A tryptophan on one of the strands of RsfS, the ribosomal silencing factor, was the landmark of this site, where the starting nanobody's CDR3 loop lay between the sheet and a neighbouring helical stretch.

Target sequence: MHIDALKTLVLDALEELKARDIAVLDVSRLTSVTDLMVVASGTSNRHLAALSDKVIQAAKEQGVPPLGVEGEAGADWVLVDLGDLVVHIMLPETRELYDLERLWADLPTDGVALEEEAHGAS

Starting nanobody: QVQLVESGGGLVQSGDSLRLSCTASGRSISSFITGWYRQAPGKRRELVADIQPEGNIYYADSVKGRFTISRDNTKDTVYLQMNSLKPEDTAVYYCNALRFTSPEAYWGKGTQVTVSS

Modelled complex:
């Protein structure tokens, strides 16, 4: 599946179940492990589970079974690995605490796929 | 599975320096993002600095230029050199080891740093 179609599939699944603050990061120039990282927030542990299940089922229906799913029931952070795209679904407090987006946004290379928010060094 | 133990906290005067150490046991932390968070009374825990497995370093704006993080993989130890300390740096400092691909997050119990004016 083309990466743009995979991105659309993931975004649609997350939006259908009302994930919050969805961000898409192009990490292809920063790592060879994956091309896109999608980060989204859920409102509760049950919501994270529902969001992850929706992404997993949507991907399976399009012939892209996940390479891995991490995060147990009751987790505040779930990962769905779709190969060229990795999805992180987190409670807002956990997302804010780890601020994963800064891992790729502050490198001297161009993390230009960021939502172009002002993540500048202050 | 990973145990993190911090040391080096204490009570100091404004402008002083402290060096925090965090030693990991159980598993090597060389594949983890490792670093320091802090929590002041009545505030949420916040990232201070971390270092990625490949060596890339992040500093919060509030500490940039004053704090230096380093890691010795042969000792499974991460350090935070804190210079030009300010009363605003008063907090419990927590060591963290994070691997987003698992995901795994491990925390130390924290070490108190108090900076008097």

All structures and binding effects here were computed, and none was tested experimentally. Numbering runs sequentially along each chain, not by an antibody scheme. Each variant was built on, and compared with, the best design so far, called the reference.

## Variant 1

Phe100Leu and Pro103Thr changed two CDR3 residues, the first resting on target Trp77 and Trp104, the second on target Glu70, Trp77 and Leu79. The variant was predicted to bind about as well as the reference, which stayed. Binder Thr103 hydrogen-bonded to target Glu70, and the Leu100 backbone to target His88, but reduced packing on target Trp77 may have cancelled those gains.

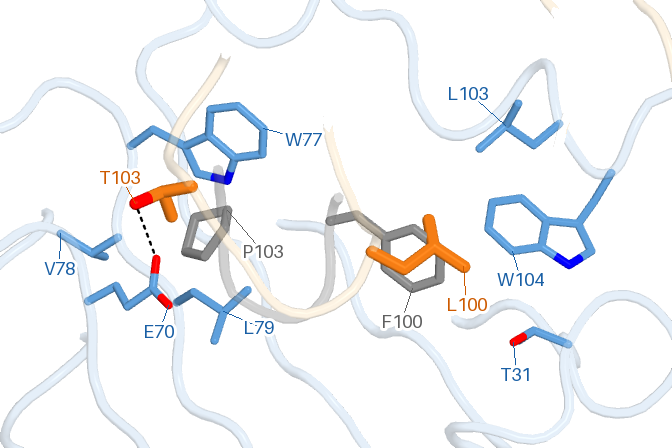
Phe100Leu and Pro103Thr near target Glu70, Trp77 and Trp104, with old side chains gray, new ones orange and target residues blue. Here and below, any dashes link polar atoms that lie close in one sampled model; the description keeps to bonds found in a majority of the models.

## Variant 2

Asn96Tyr enlarged a residue that grazed target Tyr98, and Leu98Phe one lying against target Trp77 and Tyr98. The pair was computed to be strongly affinity-lowering. No reliable pose emerged, so crowding by the two rings is only a guess.

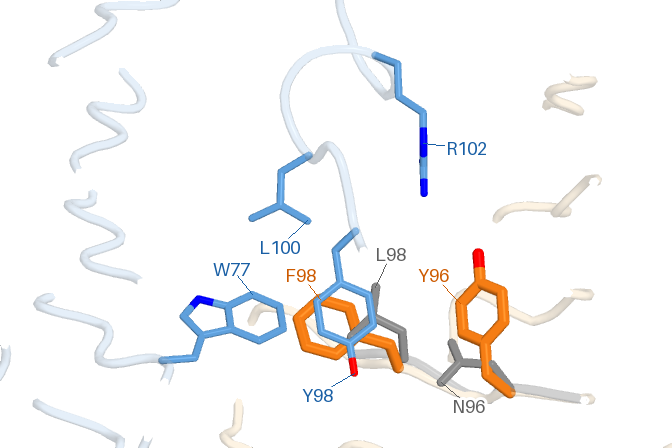
Asn96Tyr and Leu98Phe laid onto the reference pose, near target Trp77 and Tyr98.

## Variant 3

Asp50Arg reversed a CDR2 charge paired with target Arg102, while Pro103Ala trimmed the proline on target Glu70, Trp77 and Leu79. In silico, affinity rose sharply, and this became the reference.

Binder Arg50 hydrogen-bonded to the backbone of target Tyr98 and Asp99 and leaned on target Leu103, while binder Ala103 still met target Trp77 and Leu79. Binder Tyr37 and Tyr58 also gained hydrogen bonds. Arginine's reach toward backbone carbonyls plausibly outweighed the lost salt bridge, though neither substitution was tried alone.

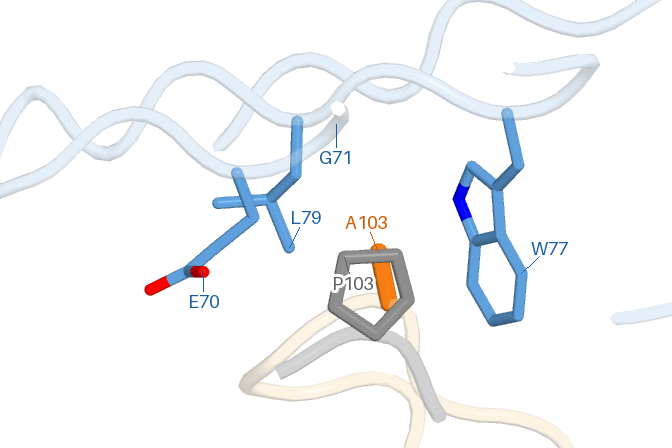
Pro103Ala beside target Glu70, Trp77 and Leu79.

## Variant 4

Tyr58Trp replaced a hydrogen-bonding partner of target Arg102, and Ala103Leu enlarged the alanine on target Trp77 and Leu79. Predicted affinity trailed that of the reference. Binder Trp58 kept the packing without the hydrogen bond, and binder Leu103 reached target Glu70, but binder Leu98 left target Trp77. The added bulk may have unsettled the loop.

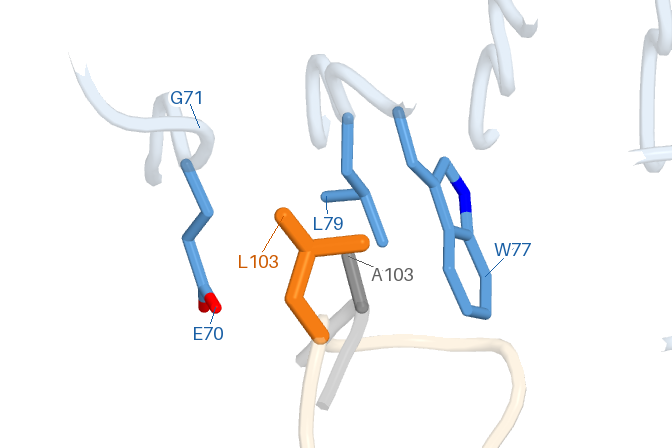
Ala103Leu beside target Glu70, Trp77 and Leu79.

## Variant 5

Leu98Phe altered the leucine on target Trp77 and Tyr98, and Thr101Arg the threonine on target Val33. The modelled grip loosened. Binder Arg101 formed a salt bridge with target Asp81, but the phenylalanine traded target Tyr98 for target Leu100, perhaps fitting less well than leucine had.

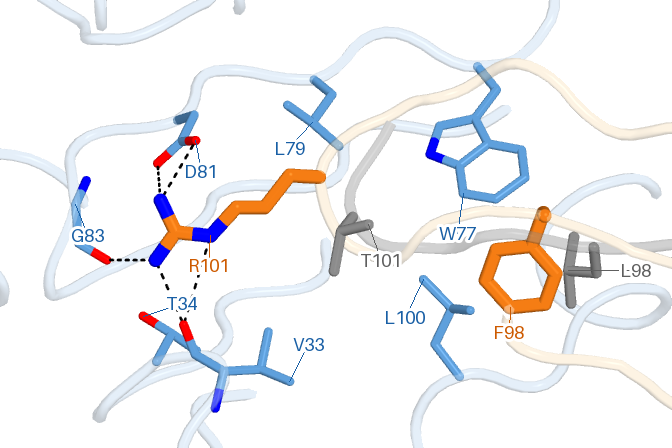
Leu98Phe and Thr101Arg among target Val33, Trp77, Asp81 and Leu100.

## Variant 6

Tyr58Gly removed the ring bonded to target Arg102, and Phe100Trp enlarged the one touching target Trp77, Leu100, Leu103 and Trp104. This variant was a stronger predicted binder and became the reference.

The indole spread across a largely hydrophobic pocket, reaching target Val33, Met37 and His88, and the backbone of binder Tyr59 now bonded to target Arg102. Fuller occupation of the pocket seemed the likelier cause, although the glycine may have contributed.

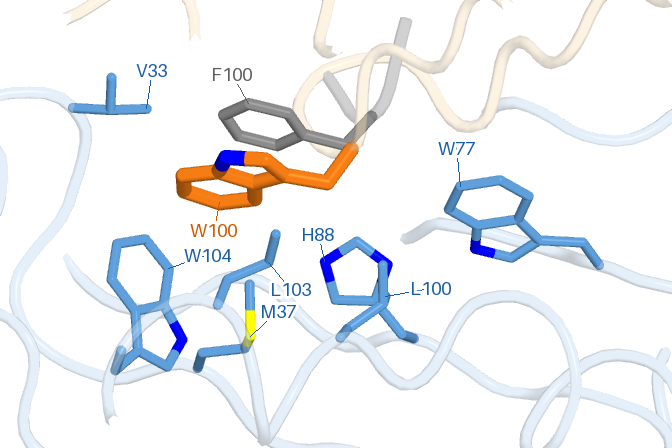
Phe100Trp among target Val33, Met37, His88 and Trp104.

## Variant 7

Gln52Glu changed a glutamine bonded to the backbone of target Leu103, and Trp100Phe shrank the ring in the pocket. The calculation classed the pair as strongly affinity-lowering. The pose shifted, the smaller ring lost target Val33, Met37 and His88, and binder Glu52 only brushed target Leu103. Glutamate cannot donate a hydrogen bond to a carbonyl, so both changes probably hurt.

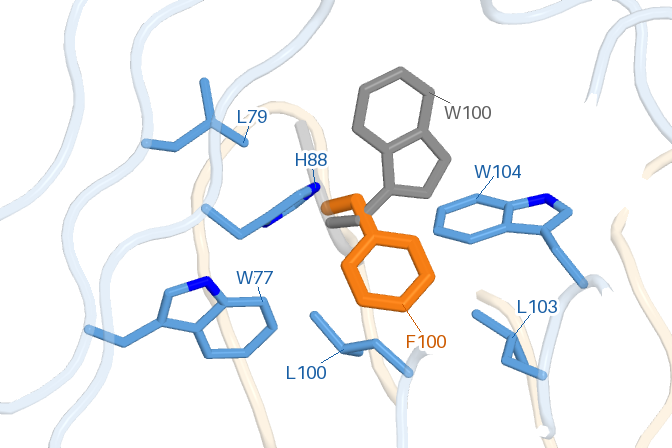
Trp100Phe near target Trp77, His88 and Trp104, with the old binder laid onto the new pose.

## Variant 8

Ile51Val and Gly55Arg changed CDR2 residues with no lasting hold on the target. In silico, affinity was essentially unaltered, and the reference stayed. Neither new residue engaged the target steadily, which probably explained the indifference.

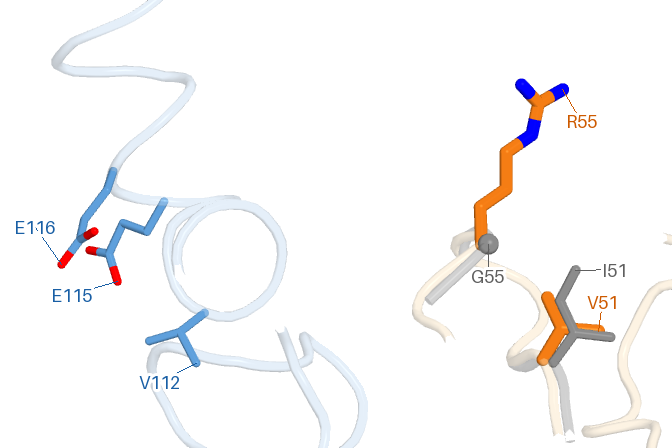
Ile51Val and Gly55Arg, shown with target Val112, Glu115 and Glu116.

## Variant 9

Asn56Gly removed a side chain lying on target Leu107 and Pro108, and Ser102Arg lengthened one that skimmed target Glu70 and Leu79. Computed affinity exceeded that of the reference, and both were carried forward. Binder Gly56 made little contact, whereas binder Arg102 formed a salt bridge with target Glu70, a plausible but unisolated source of the gain.

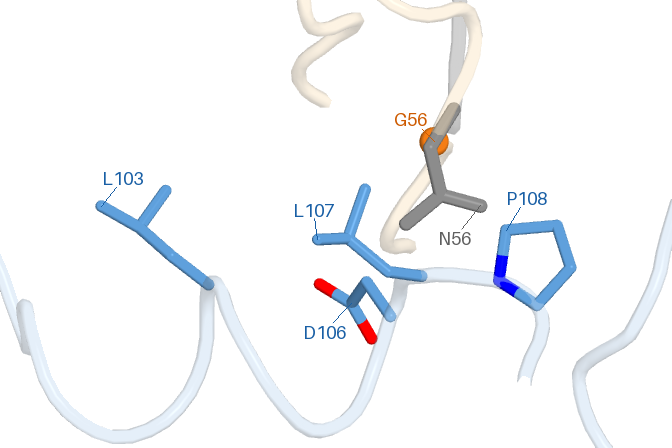
Asn56Gly near target Asp106, Leu107 and Pro108.

## Variant 10

Gly58Thr added a side chain where glycine grazed target Arg102 and Asp106, and Leu98Val shortened the leucine on target Trp77 and Tyr98. The predicted grip slackened. Valine kept both partners and threonine settled against target Arg102, so the contacts did not explain the loss.

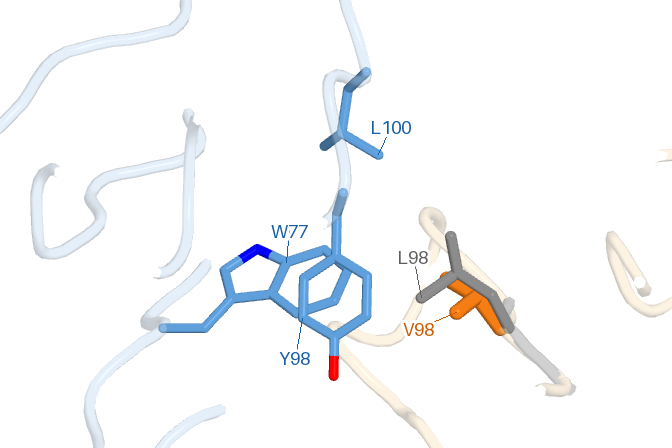
Leu98Val beside target Trp77, Tyr98 and Leu100.

## Variant 11

Arg102Ser replaced the partner of target Glu70, and Ala103Gly removed the methyl on target Trp77 and Leu79. The variant was modelled as a weaker binder than the reference. Both new residues hardly met the sheet, suggesting a cost from the lost salt bridge, the lost packing or a floppier loop.

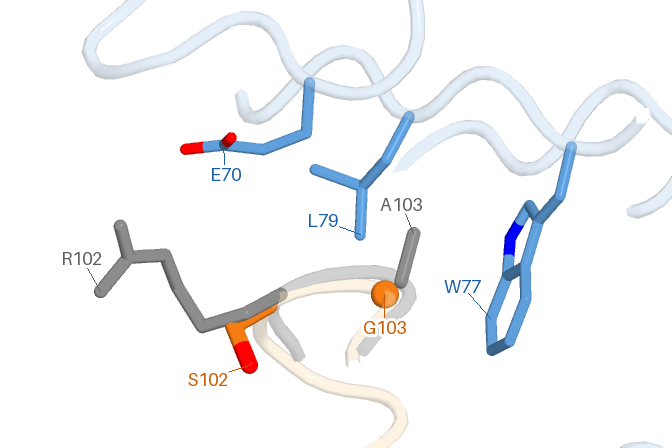
Arg102Ser and Ala103Gly over target Glu70, Trp77 and Leu79.

## Variant 12

Gly58Tyr restored the ring where glycine skimmed target Arg102 and Asp106, and Arg102Ser again removed the partner of target Glu70. The pair was predicted to be roughly affinity-preserving, and the reference stayed. Binder Tyr58 lay against target Arg102 and Asp106. Either that offset the missing salt bridge, or the bridge was worth little.

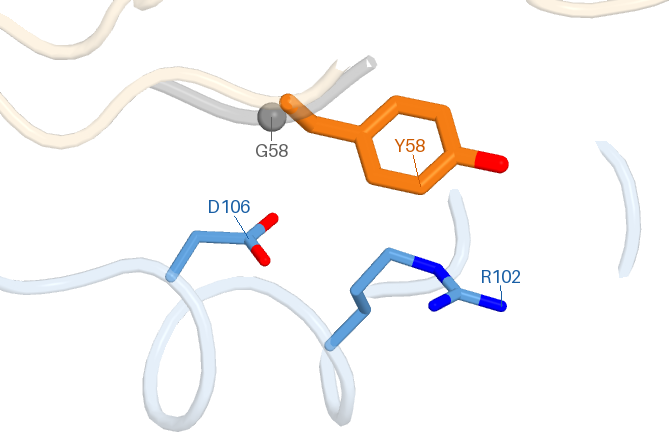
Gly58Tyr beside target Arg102 and Asp106.

## Variant 13

Ile57Thr changed a residue glancing off target Asp106, and Tyr59Glu one whose backbone bonded to target Arg102. In silico, affinity fell. Binder Thr57 remained marginal, and binder Glu59 had no stable contact. Since the lost bond came from the backbone, the old side chains may have helped to position it.

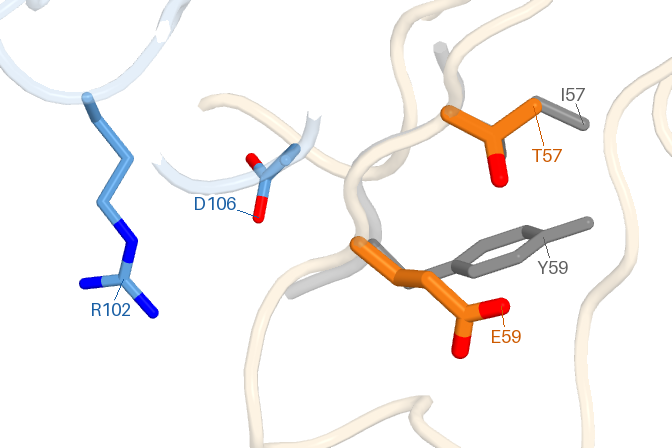
Ile57Thr and Tyr59Glu near target Arg102 and Asp106.

## Variant 14

Arg50Lys replaced the arginine holding the backbone of target Tyr98 and Asp99, and Tyr59Val the tyrosine whose backbone met target Arg102. Expected affinity trailed far behind the reference's. Those bonds all vanished, and the lysine bonded to the backbone of target Leu103 instead. Positive charge alone apparently could not reproduce the guanidinium's bonding, though the valine may have shared the blame.

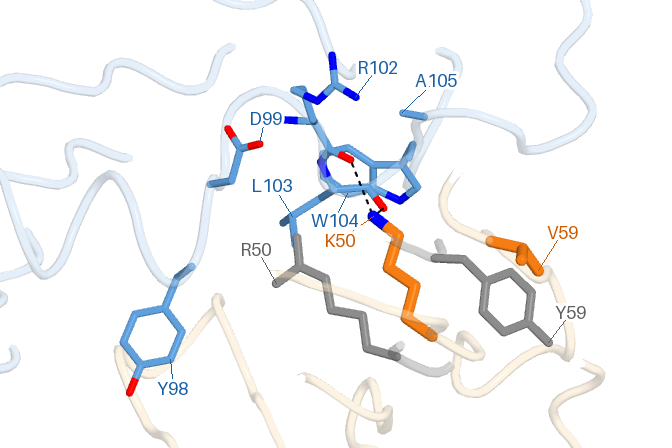
Arg50Lys and Tyr59Val near target Tyr98, Asp99, Arg102 and Leu103.

## Variant 15

Trp100Tyr exchanged the indole in the pocket, and Ala105Gly removed a methyl resting on target Tyr98. The computed grip loosened greatly. Binder Tyr100 hydrogen-bonded to target Thr31 but lost target Val33, while the glycine scarcely reached target Tyr98. The new polar bond seemingly could not repay the lost hydrophobic packing.

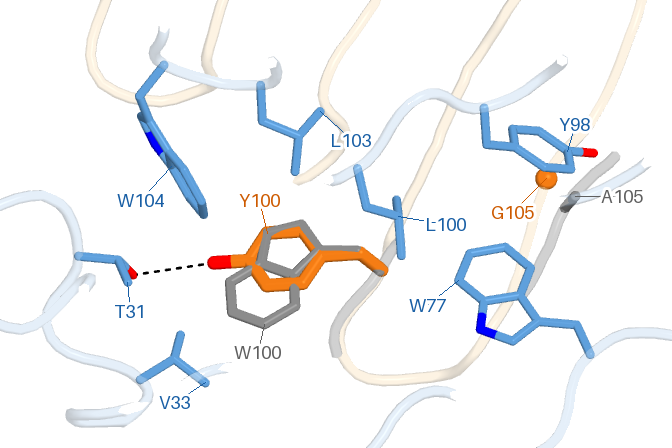
Trp100Tyr and Ala105Gly with target Thr31, Val33, Tyr98 and Trp104.

## Variant 16

Leu98Pro replaced the leucine on target Trp77 and Tyr98, and Trp100Leu the pocket-filling indole. This was predicted to be a far weaker binder than the reference. The complex could not be placed with confidence; proline may have distorted CDR3 while leucine underfilled the pocket.

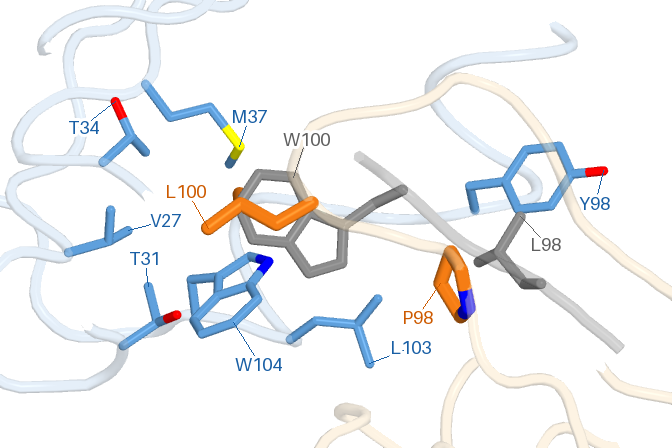
Leu98Pro and Trp100Leu, shown with target Met37, Tyr98, Leu103 and Trp104.

## Variant 17

Leu98Pro, again replacing the contact with target Trp77 and Tyr98, came with Glu104Arg, at a residue that only brushed target Trp77. The pair was modelled as strongly affinity-lowering. Again there was no dependable pose, casting suspicion on the shared proline without clearing the charge reversal.

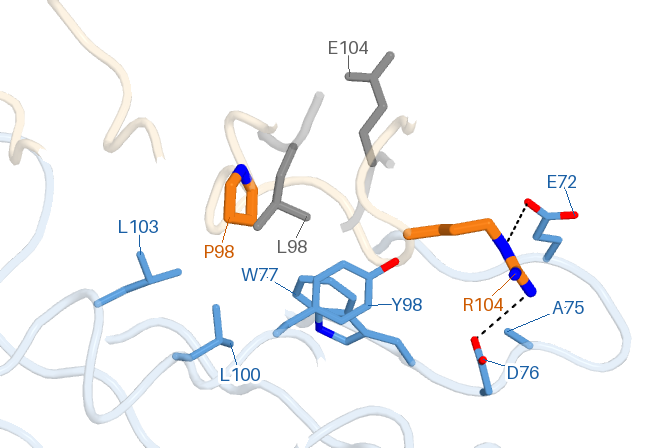
Leu98Pro and Glu104Arg, shown with target Asp76, Trp77 and Tyr98.

## Variant 18

Arg50Asp reverted the arginine bonded to target Tyr98 and Asp99, and Thr101Ile changed the threonine on target Val33. In silico, affinity dropped. Binder Asp50 recovered its salt bridge with target Arg102, and the isoleucine added target Val86. These probably failed to replace the backbone hydrogen bonds lost at binder positions 50 and 59.

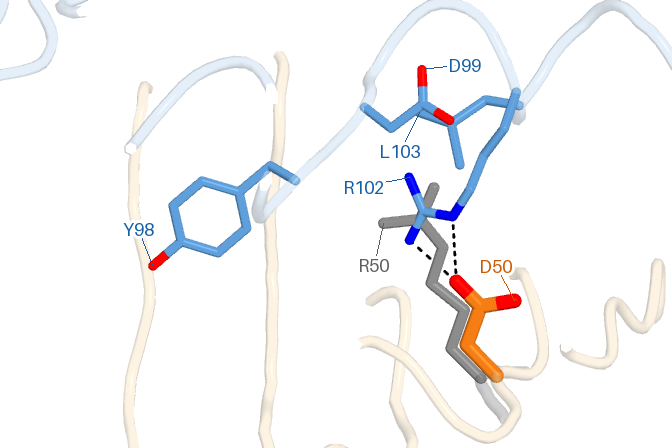
Arg50Asp beside target Tyr98, Asp99, Arg102 and Leu103.

## What the predictions favored

The best design was variant 9, carrying Asp50Arg, Asn56Gly, Tyr58Gly, Phe100Trp, Ser102Arg and Pro103Ala. Its interface was modelled confidently, and its predicted binding far surpassed that of the start.

Final sequence: QVQLVESGGGLVQSGDSLRLSCTASGRSISSFITGWYRQAPGKRRELVARIQPEGGIGYADSVKGRFTISRDNTKDTVYLQMNSLKPEDTAVYYCNALRWTRAEAYWGKGTQVTVSS

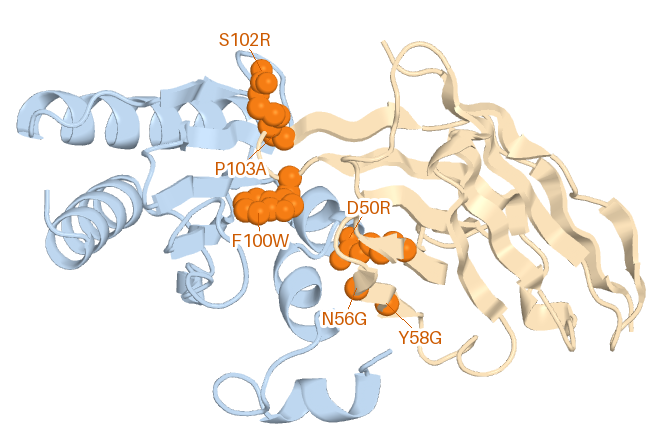
The final complex, with the target pale blue, the binder pale orange and side chains that differ from the start as orange spheres.

The predictions favored a hydrophobic CDR3 with closely fitted side chains. Binder position 100 did best with tryptophan, filling the pocket lined by target Val33, Met37, Trp77, His88, Leu103 and Trp104. Leucine at binder position 98 spanned target Trp77 and Tyr98, with alanines at binder positions 103 and 105 supplying small contacts nearby.

In CDR2 they favored hydrogen-bond donors facing the target backbone, namely binder Arg50 and Gln52, with binder Tyr59 retained. From the framework, Tyr37, Arg45 and Trp107 covered target Leu97, and binder Arg44 paired with target Glu96, though none of these was varied. The case for binder Arg102 and Gly58 was softer, since reverting both changed little.

The changes to avoid, all judged in pairs, were shrinking binder Trp100, replacing binder Leu98, Arg50 or Tyr59, making binder position 52 acidic, and cutting either CDR3 alanine to glycine. An added salt bridge did not guarantee better predicted binding when packing or backbone hydrogen bonds were lost along with it.